# Mutations at an antibody interface with a head-tail adaptor protein

The target was a head-tail adaptor protein from Thermosporothrix: MTIISDEDLQAFSDLATELALKDMCDVLRETRTPDGQGGTEITWTVVATVPCALIDSGQSPQEVVIAERLQGKTLKRLLVPRLTDIRGADRLRINGITYKVIDLYDPTSYEVLRRVAVEQLA

The starting binder was an antibody Fv: VH: EVKLQESGAELVKPGASVKLSCKASGYTFTHYYMDWVKQRPGQGLEWIGNIYPGNGKTNYNEKFKNKATLTVDTSSSTAYMQLSSLTSDDSAVYYCARSWTTSPDSQYQSMDFWGQGTSVTVSS VL: DIVMTQSQKFMSTSVGDRVSITCKASQNIDVFLSWYQQKPGKSPKPLIYWALLRQTGVPDRFTGSRSGTDFTLTISNVQSEDLADYFCEQGGSSPYTFGAGTKLELK

Co-folded model of the target and the binder:
Amino acid sequence: MTIISDEDLQAFSDLATELALKDMCDVLRETRTPDGQGGTEITWTVVATVPCALIDSGQSPQEVVIAERLQGKTLKRLLVPRLTDIRGADRLRINGITYKVIDLYDPTSYEVLRRVAVEQLA
Amino acid sequence: EVKLQESGAELVKPGASVKLSCKASGYTFTHYYMDWVKQRPGQGLEWIGNIYPGNGKTNYNEKFKNKATLTVDTSSSTAYMQLSSLTSDDSAVYYCARSWTTSPDSQYQSMDFWGQGTSVTVSS
Amino acid sequence: DIVMTQSQKFMSTSVGDRVSITCKASQNIDVFLSWYQQKPGKSPKPLIYWALLRQTGVPDRFTGSRSGTDFTLTISNVQSEDLADYFCEQGGSSPYTFGAGTKLELK
Repeated sequence: MTIISDEDLQAFSDLATELALKDMCDVLRETRTPDGQGGTEITWTVVATVPCALIDSGQSPQEVVIAERLQGKTLKRLLVPRLTDIRGADRLRINGITYKVIDLYDPTSYEVLRRVAVEQLA
Repeated sequence: EVKLQESGAELVKPGASVKLSCKASGYTFTHYYMDWVKQRPGQGLEWIGNIYPGNGKTNYNEKFKNKATLTVDTSSSTAYMQLSSLTSDDSAVYYCARSWTTSPDSQYQSMDFWGQGTSVTVSS
Repeated sequence: DIVMTQSQKFMSTSVGDRVSITCKASQNIDVFLSWYQQKPGKSPKPLIYWALLRQTGVPDRFTGSRSGTDFTLTISNVQSEDLADYFCEQGGSSPYTFGAGTKLELK
């Protein structure tokens, strides 16, 4: 079995990013700051902007289960570069439309692009 | 620009071997897989296998593992396929094609550039 | 091996028509399906990857779609230069396999 180095995996990710990820995704993260009255102010800040591709779900067994959880709302698959830091509570903005993170999937050792299940908020 | 230049047509006798070449230019040869595909009239396309020039790893379609041998020469950016023990069934056009993957361990790929094809004719 | 079935070997059309070429996978291949165009004496030209996405330079009249293991290439407003063979290919599992092709002909 040939071992793929982390450098090779990053090179594959850079290549796939260049060839296939033609949109841009803002990663929005909740930020809490003191409001001067003993509480906190909640804001959404852009913590990263990364290339992406937003595609329809593939109707895999995992996607079917997730889609049933959405009760008829449309599930999309978002692809982003390997190791992109997206968290479950983040929001994602693509072409002016904001999406909620639905599932982050368990990562695999050799995944070249990161997959995120998303739902359009508004 | 990306170019894959394949070697010229071959007329060979049954039982012989032939070595086809595919010279790549316009991109980093060691970063992409090189795939080989067979096409016979009326029988469509068959994937033979691929090779990753970065480490020499090969993957073969089981149908072709005793027929084809894939190698590369990274100093000349050239991929090779040797076909052995030729029969009339081996008469076909053979393509090299560059591919890339989204998961090396699960073998997802896309072939985005193809060579012009090499015709091999096996005649008795 | 995953069998890719293109049930129509030939399809007749006229310039300006809308045609749909289908491909069925024998098992789940996720979205990892490609479409290729091939004209006589030429190598295959990539059209669609990941079932839905157009390769660079491919006109908007070519679209891909998926329903489960059923995949469709749709050509809207067919042009004379679109008369060719069309192949699907799955890239989800080795060995990678092709459909037998569909030849698009002028009526």

The site combined a hydrophobic helical face (Phe12, Leu15, Ala16, Leu19 and Ala20), strand residues Ile55, Arg77 and Leu79, and loops around Ile4 and from Tyr110 to Leu113. Antibody residues are marked HC (heavy chain) or LC (light chain), and unmarked residues belong to the target. Numbering is sequential along each chain.

All structures and binding effects here were computed, and would need confirming by experiment. Each mutant was compared with its parent, the best design up to that point.

## LC Leu53→Phe

LC Leu53, in CDR-L2, lay against Ile55. With phenylalanine there, predicted binding was stronger, and the mutant became the parent. The ring kept Ile55 and also reached Ala53, although HC Pro104 lost contact with Leu9. The larger side chain probably covered more of the hydrophobic strand surface.

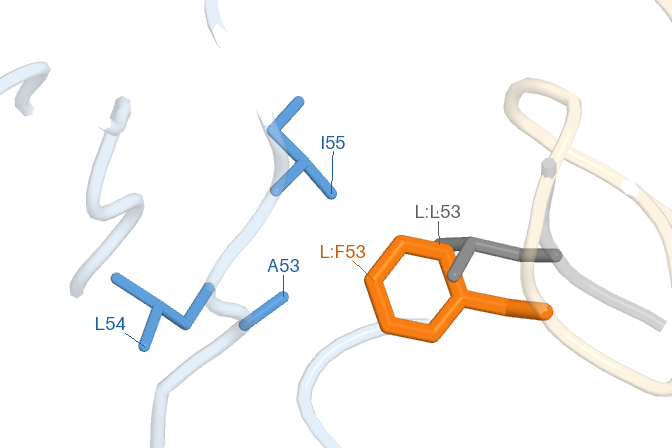
LC Leu53→Phe beside Ala53, Leu54 and Ile55, with the old side chain gray, the new one orange and target residues blue. Here and below, any dashes link polar atoms that lie close in one sampled model; the discussion ignores those that don't recur across predictions.

## HC Arg98→Trp

HC Arg98, at the base of CDR-H3, had no consistent contact with the target. The tryptophan mutant ranked far lower and was discarded. It could not be placed reliably on the target. No lost contact explained this, but arginine here often supports the loop's shape, which a bulky ring may have disturbed.

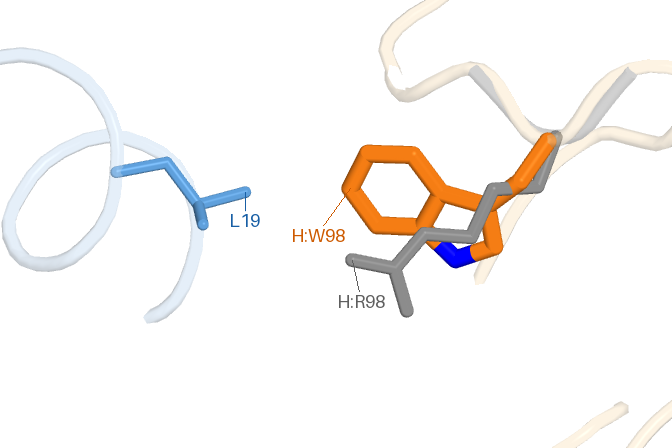
HC Arg98→Trp near Leu19, overlaid on the parent's pose.

## LC Tyr49→Thr

The framework residue LC Tyr49 rested on Ala20 and hydrogen-bonded to its backbone. Threonine sharply reduced predicted binding, so tyrosine stayed. The mutant's binding position was uncertain. Threonine also has a hydroxyl group, but was probably too short to supply either interaction.

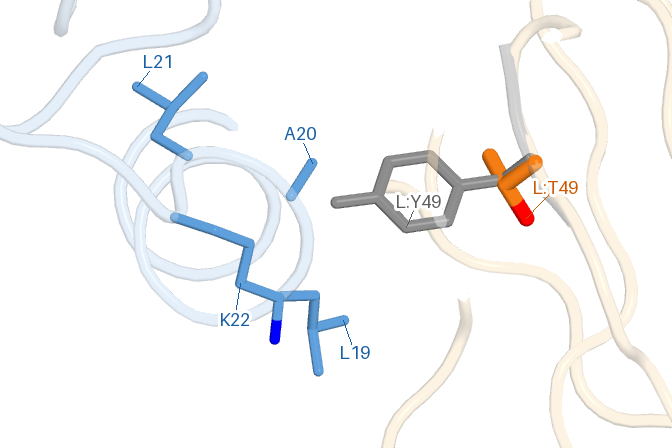
LC Tyr49→Thr near Leu19 through Lys22, overlaid on the parent's pose.

## HC Trp100→Leu

HC Trp100, in CDR-H3, covered Ala16, Leu19 and Ala20. By the model, the leucine mutant was much less likely to bind, and it was dropped. No dependable complex emerged. Small alanines leave a shallow surface on a helix, which a broad indole ring presumably filled better than leucine could.

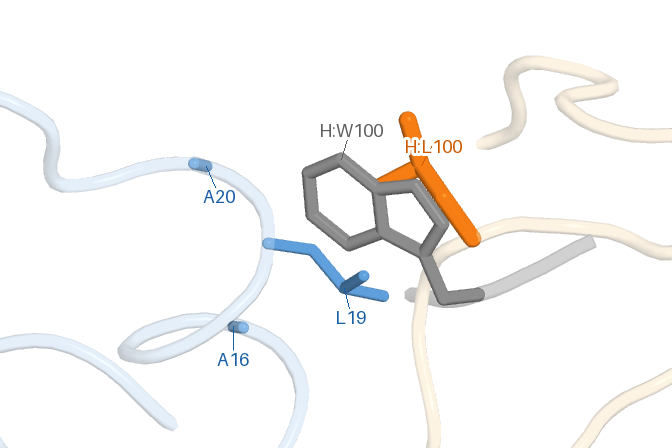
HC Trp100→Leu with Ala16, Leu19 and Ala20, overlaid on the parent's pose.

## LC Leu52→Glu

LC Leu52, in CDR-L2, touched Ile55. The glutamate mutant ranked higher and became the parent. The contacts did not explain the gain, since the new side chain gave up that packing and put a negative charge near the similarly charged Asp56.

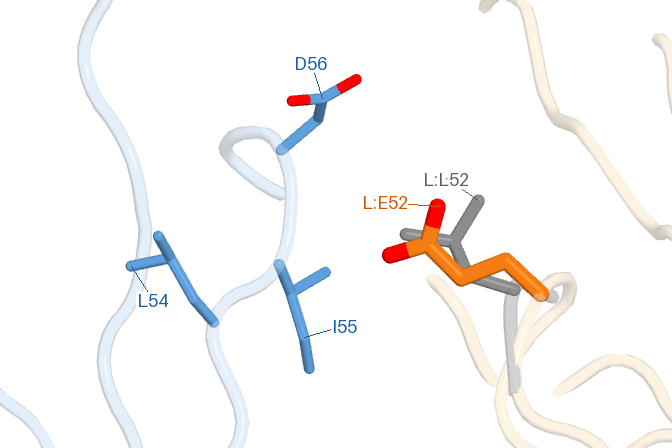
LC Leu52→Glu beside Leu54, Ile55 and Asp56.

## HC Thr102→Asp

HC Thr102, in CDR-H3, only grazed Ala16, Val112 and Leu113. Aspartate left predicted binding essentially unchanged, and the parent was retained. The new residue packed against Leu113, while LC Asp30 gained a hydrogen bond to the Gln59 backbone. The cost of placing a charge beside hydrophobic residues may have offset these additions.

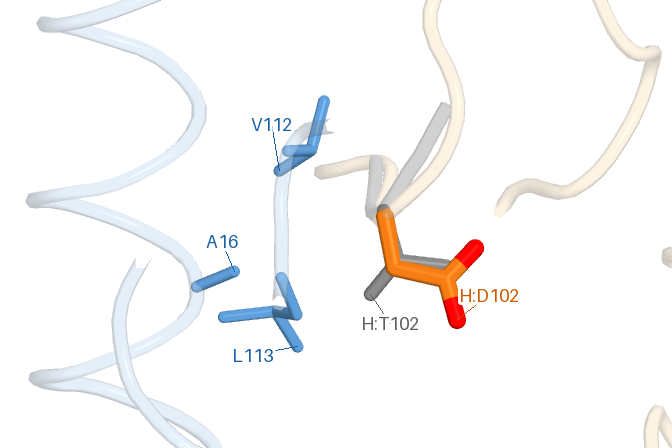
HC Thr102→Asp with Ala16, Val112 and Leu113.

## LC Asn28→His

LC Asn28, in CDR-L1, hydrogen-bonded to the backbone of Gln59. The histidine mutant ranked about level with the parent and was not adopted. Histidine bonded to the Gly58 backbone instead and leaned on Gln59, while LC Trp50 gained contact with Ile55. One polar side chain apparently served as well as the other.

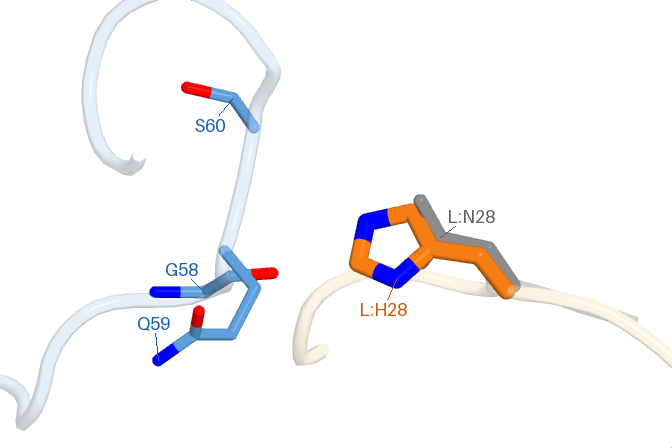
LC Asn28→His beside Gly58, Gln59 and Ser60.

## HC Tyr32→Asn

HC Tyr32, in CDR-H1, packed against Leu15 and Leu19. Predicted binding was far weaker with asparagine, and the mutation was set aside. The model found no convincing arrangement for the complex. A small polar amide was probably a poor partner for the leucines.

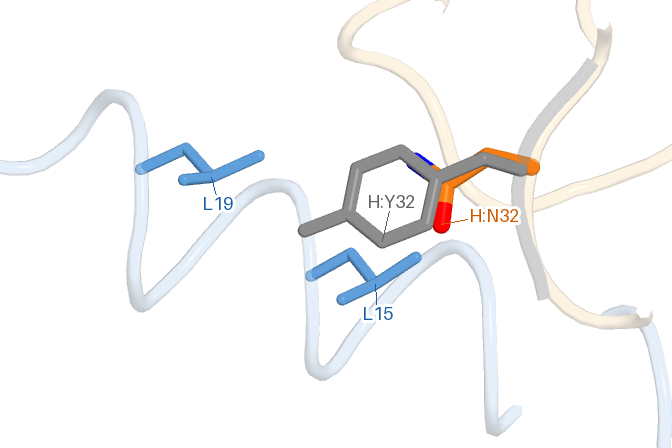
HC Tyr32→Asn near Leu15 and Leu19, overlaid on the parent's pose.

## HC Tyr32→Ile

The same tyrosine, still lying on Leu15 and Leu19, was next replaced by isoleucine. Predicted binding improved, and this mutant became the parent. Isoleucine kept only the Leu15 contact, but HC Trp100 now reached Leu15 too. Taken with the asparagine result, this suggested that the position needed hydrophobic character but no ring, and that a compact side chain let the tryptophan settle closer.

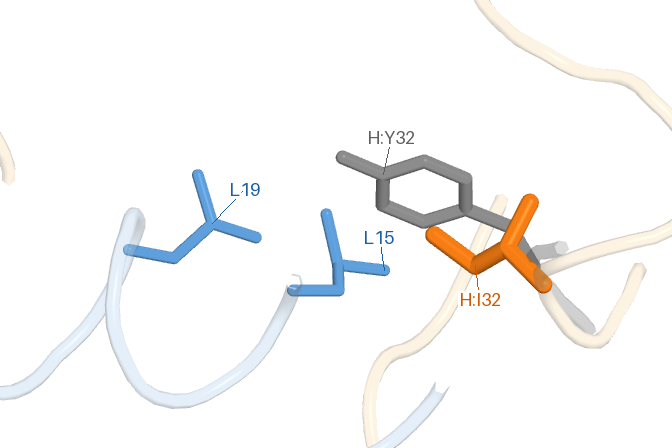
HC Tyr32→Ile beside Leu15 and Leu19.

## HC Pro104→Arg, HC Ser106→Gly and LC Gly92→Tyr

HC Pro104, in CDR-H3, contacted Ile4 and Leu9. Neither HC Ser106, in the same loop, nor LC Gly92, in CDR-L3, engaged the target steadily. Together the mutations were expected to help, and all three were carried forward.

The arginine preserved the proline's packing, hydrogen-bonded to the Ile4 backbone, and lay against Glu111, forming a salt bridge with it. Its long aliphatic stem and charged tip suited this mixed surface. The new glycine and tyrosine made no lasting contacts, but could have influenced loop shape, so the gain could not be assigned to one mutation.

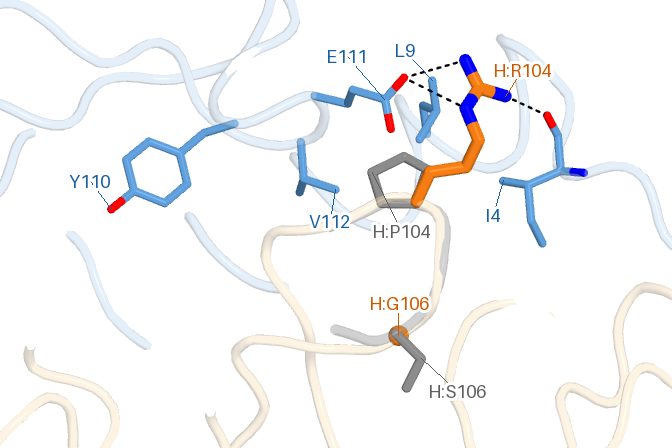
HC Pro104→Arg and HC Ser106→Gly, shown with Ile4, Leu9 and Tyr110 through Val112.

## HC Ser103→Trp, HC Asp112→Ile and LC Asp30→Glu

In CDR-H3, HC Ser103 brushed Phe12 and Val112, and HC Asp112 touched Leu19. LC Asp30, in CDR-L1, formed a salt bridge with Arg77 while sitting near the like charge of Glu63. The triple mutant ranked far below the parent and was abandoned. Its placement on the target was unresolved. Crowding by tryptophan or loss of loop support from HC Asp112 was plausible, but no mutation was tested alone.

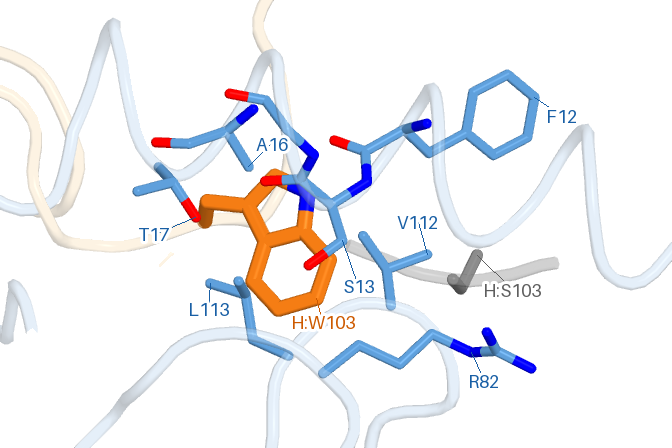
HC Ser103→Trp among residues including Phe12, Ala16, Val112 and Leu113, overlaid on the parent's pose.

## HC Arg104→Leu

HC Arg104 packed against Ile4, Leu9 and Glu111, with a hydrogen bond to the Ile4 backbone and a salt bridge to Glu111. Leucine weakened predicted binding, so arginine remained.

The leucine contacted Ile4, Leu9, Phe12 and Val112, and main-chain hydrogen bonds formed from it to Tyr110 and from HC Thr102 to Val112. However, the arginine's polar interactions vanished, HC Tyr52 left Ile4, and HC Thr101 left Phe12. The new contacts apparently could not repay these losses.

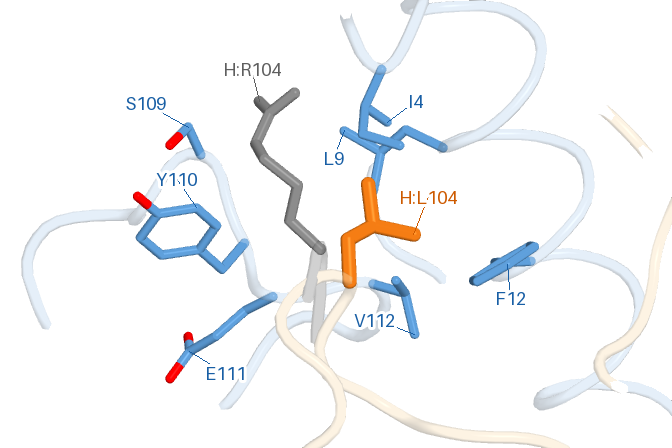
HC Arg104→Leu with Ile4, Leu9, Phe12 and Ser109 through Val112.

## HC Arg104→Thr, LC Asn28→Thr and LC Asp30→Glu

In the parent, HC Arg104 linked Ile4, Leu9 and Glu111, LC Asn28 bonded to the Gln59 backbone, and LC Asp30 paired with Arg77 near Glu63. The combination was expected to hurt greatly and was not kept.

HC Thr104 touched Ile4, Phe12 and Tyr110 and made the same main-chain bond as leucine, again without a salt bridge. LC Thr28 merely skimmed Gly58, whereas LC Glu30 held on to Arg77 and reached Gly58 and Ser60. Elsewhere, HC Thr101 lost Phe12 and LC Arg66 stopped packing against Gln59. Removing the arginine probably contributed, though each mutation's share was unknown.

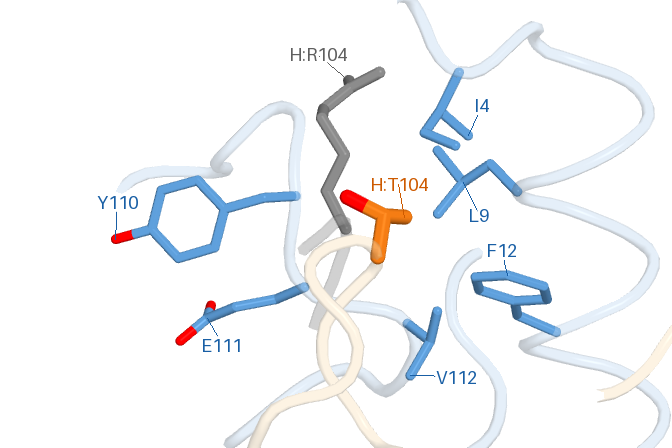
HC Arg104→Thr with Ile4, Leu9, Phe12 and Tyr110 through Val112.

## LC Tyr49→Pro

LC Tyr49 still lay on Ala20 and bonded to its backbone. With proline, predicted binding fell steeply, and the parent stood. Proline made no stable contact, LC Trp50 lost Ala20 and Leu21, and LC Arg66 lost its packing on Gln59. As with threonine, a short side chain probably could not replace the tyrosine, and proline may also have distorted the adjoining loop.

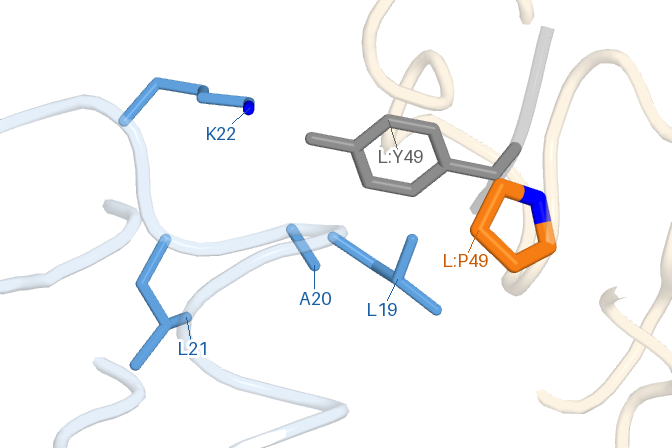
LC Tyr49→Pro near Leu19 through Lys22.

## What the target wants from a binder

The best design carried HC Tyr32→Ile, HC Pro104→Arg, HC Ser106→Gly, LC Leu52→Glu, LC Leu53→Phe and LC Gly92→Tyr. It ranked far above the start, with a confidently modelled interface.

Its sequence was: VH: EVKLQESGAELVKPGASVKLSCKASGYTFTHIYMDWVKQRPGQGLEWIGNIYPGNGKTNYNEKFKNKATLTVDTSSSTAYMQLSSLTSDDSAVYYCARSWTTSRDGQYQSMDFWGQGTSVTVSS VL: DIVMTQSQKFMSTSVGDRVSITCKASQNIDVFLSWYQQKPGKSPKPLIYWAEFRQTGVPDRFTGSRSGTDFTLTISNVQSEDLADYFCEQGYSSPYTFGAGTKLELK

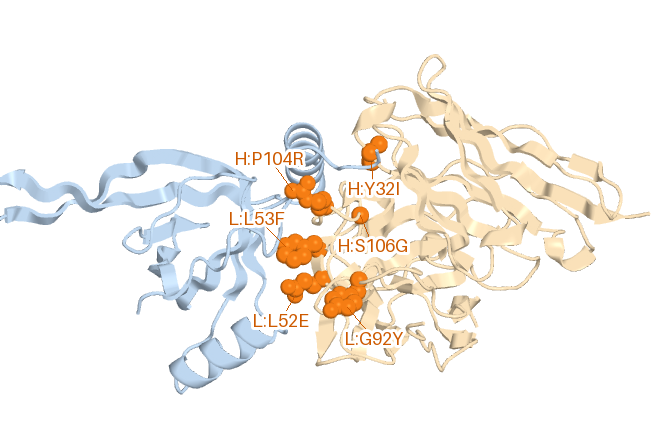
The final complex, with the target pale blue, the binder pale orange and side chains that differ from the start as orange spheres.

The predictions favored hydrophobic cover for the helix: a broad tryptophan at HC 100 across Leu15, Ala16, Leu19 and Ala20, a compact isoleucine at HC 32 against Leu15, and tyrosine at LC 49 to pack on Ala20 and reach its backbone. On the neighboring strand they favored phenylalanine at LC 53, over Ala53 and Ile55. At HC 104 they preferred arginine, which bridged Ile4 and Glu111, to leucine. Glutamate at LC 52 was favored for no evident reason, while HC 102 and LC 28 each tolerated another polar residue.

The predictions argued against shortening HC Trp100 or LC Tyr49, putting a small polar residue at HC 32, removing the charge at HC 104, or replacing HC Arg98 with a bulky ring, even though that arginine made no steady contact with the target.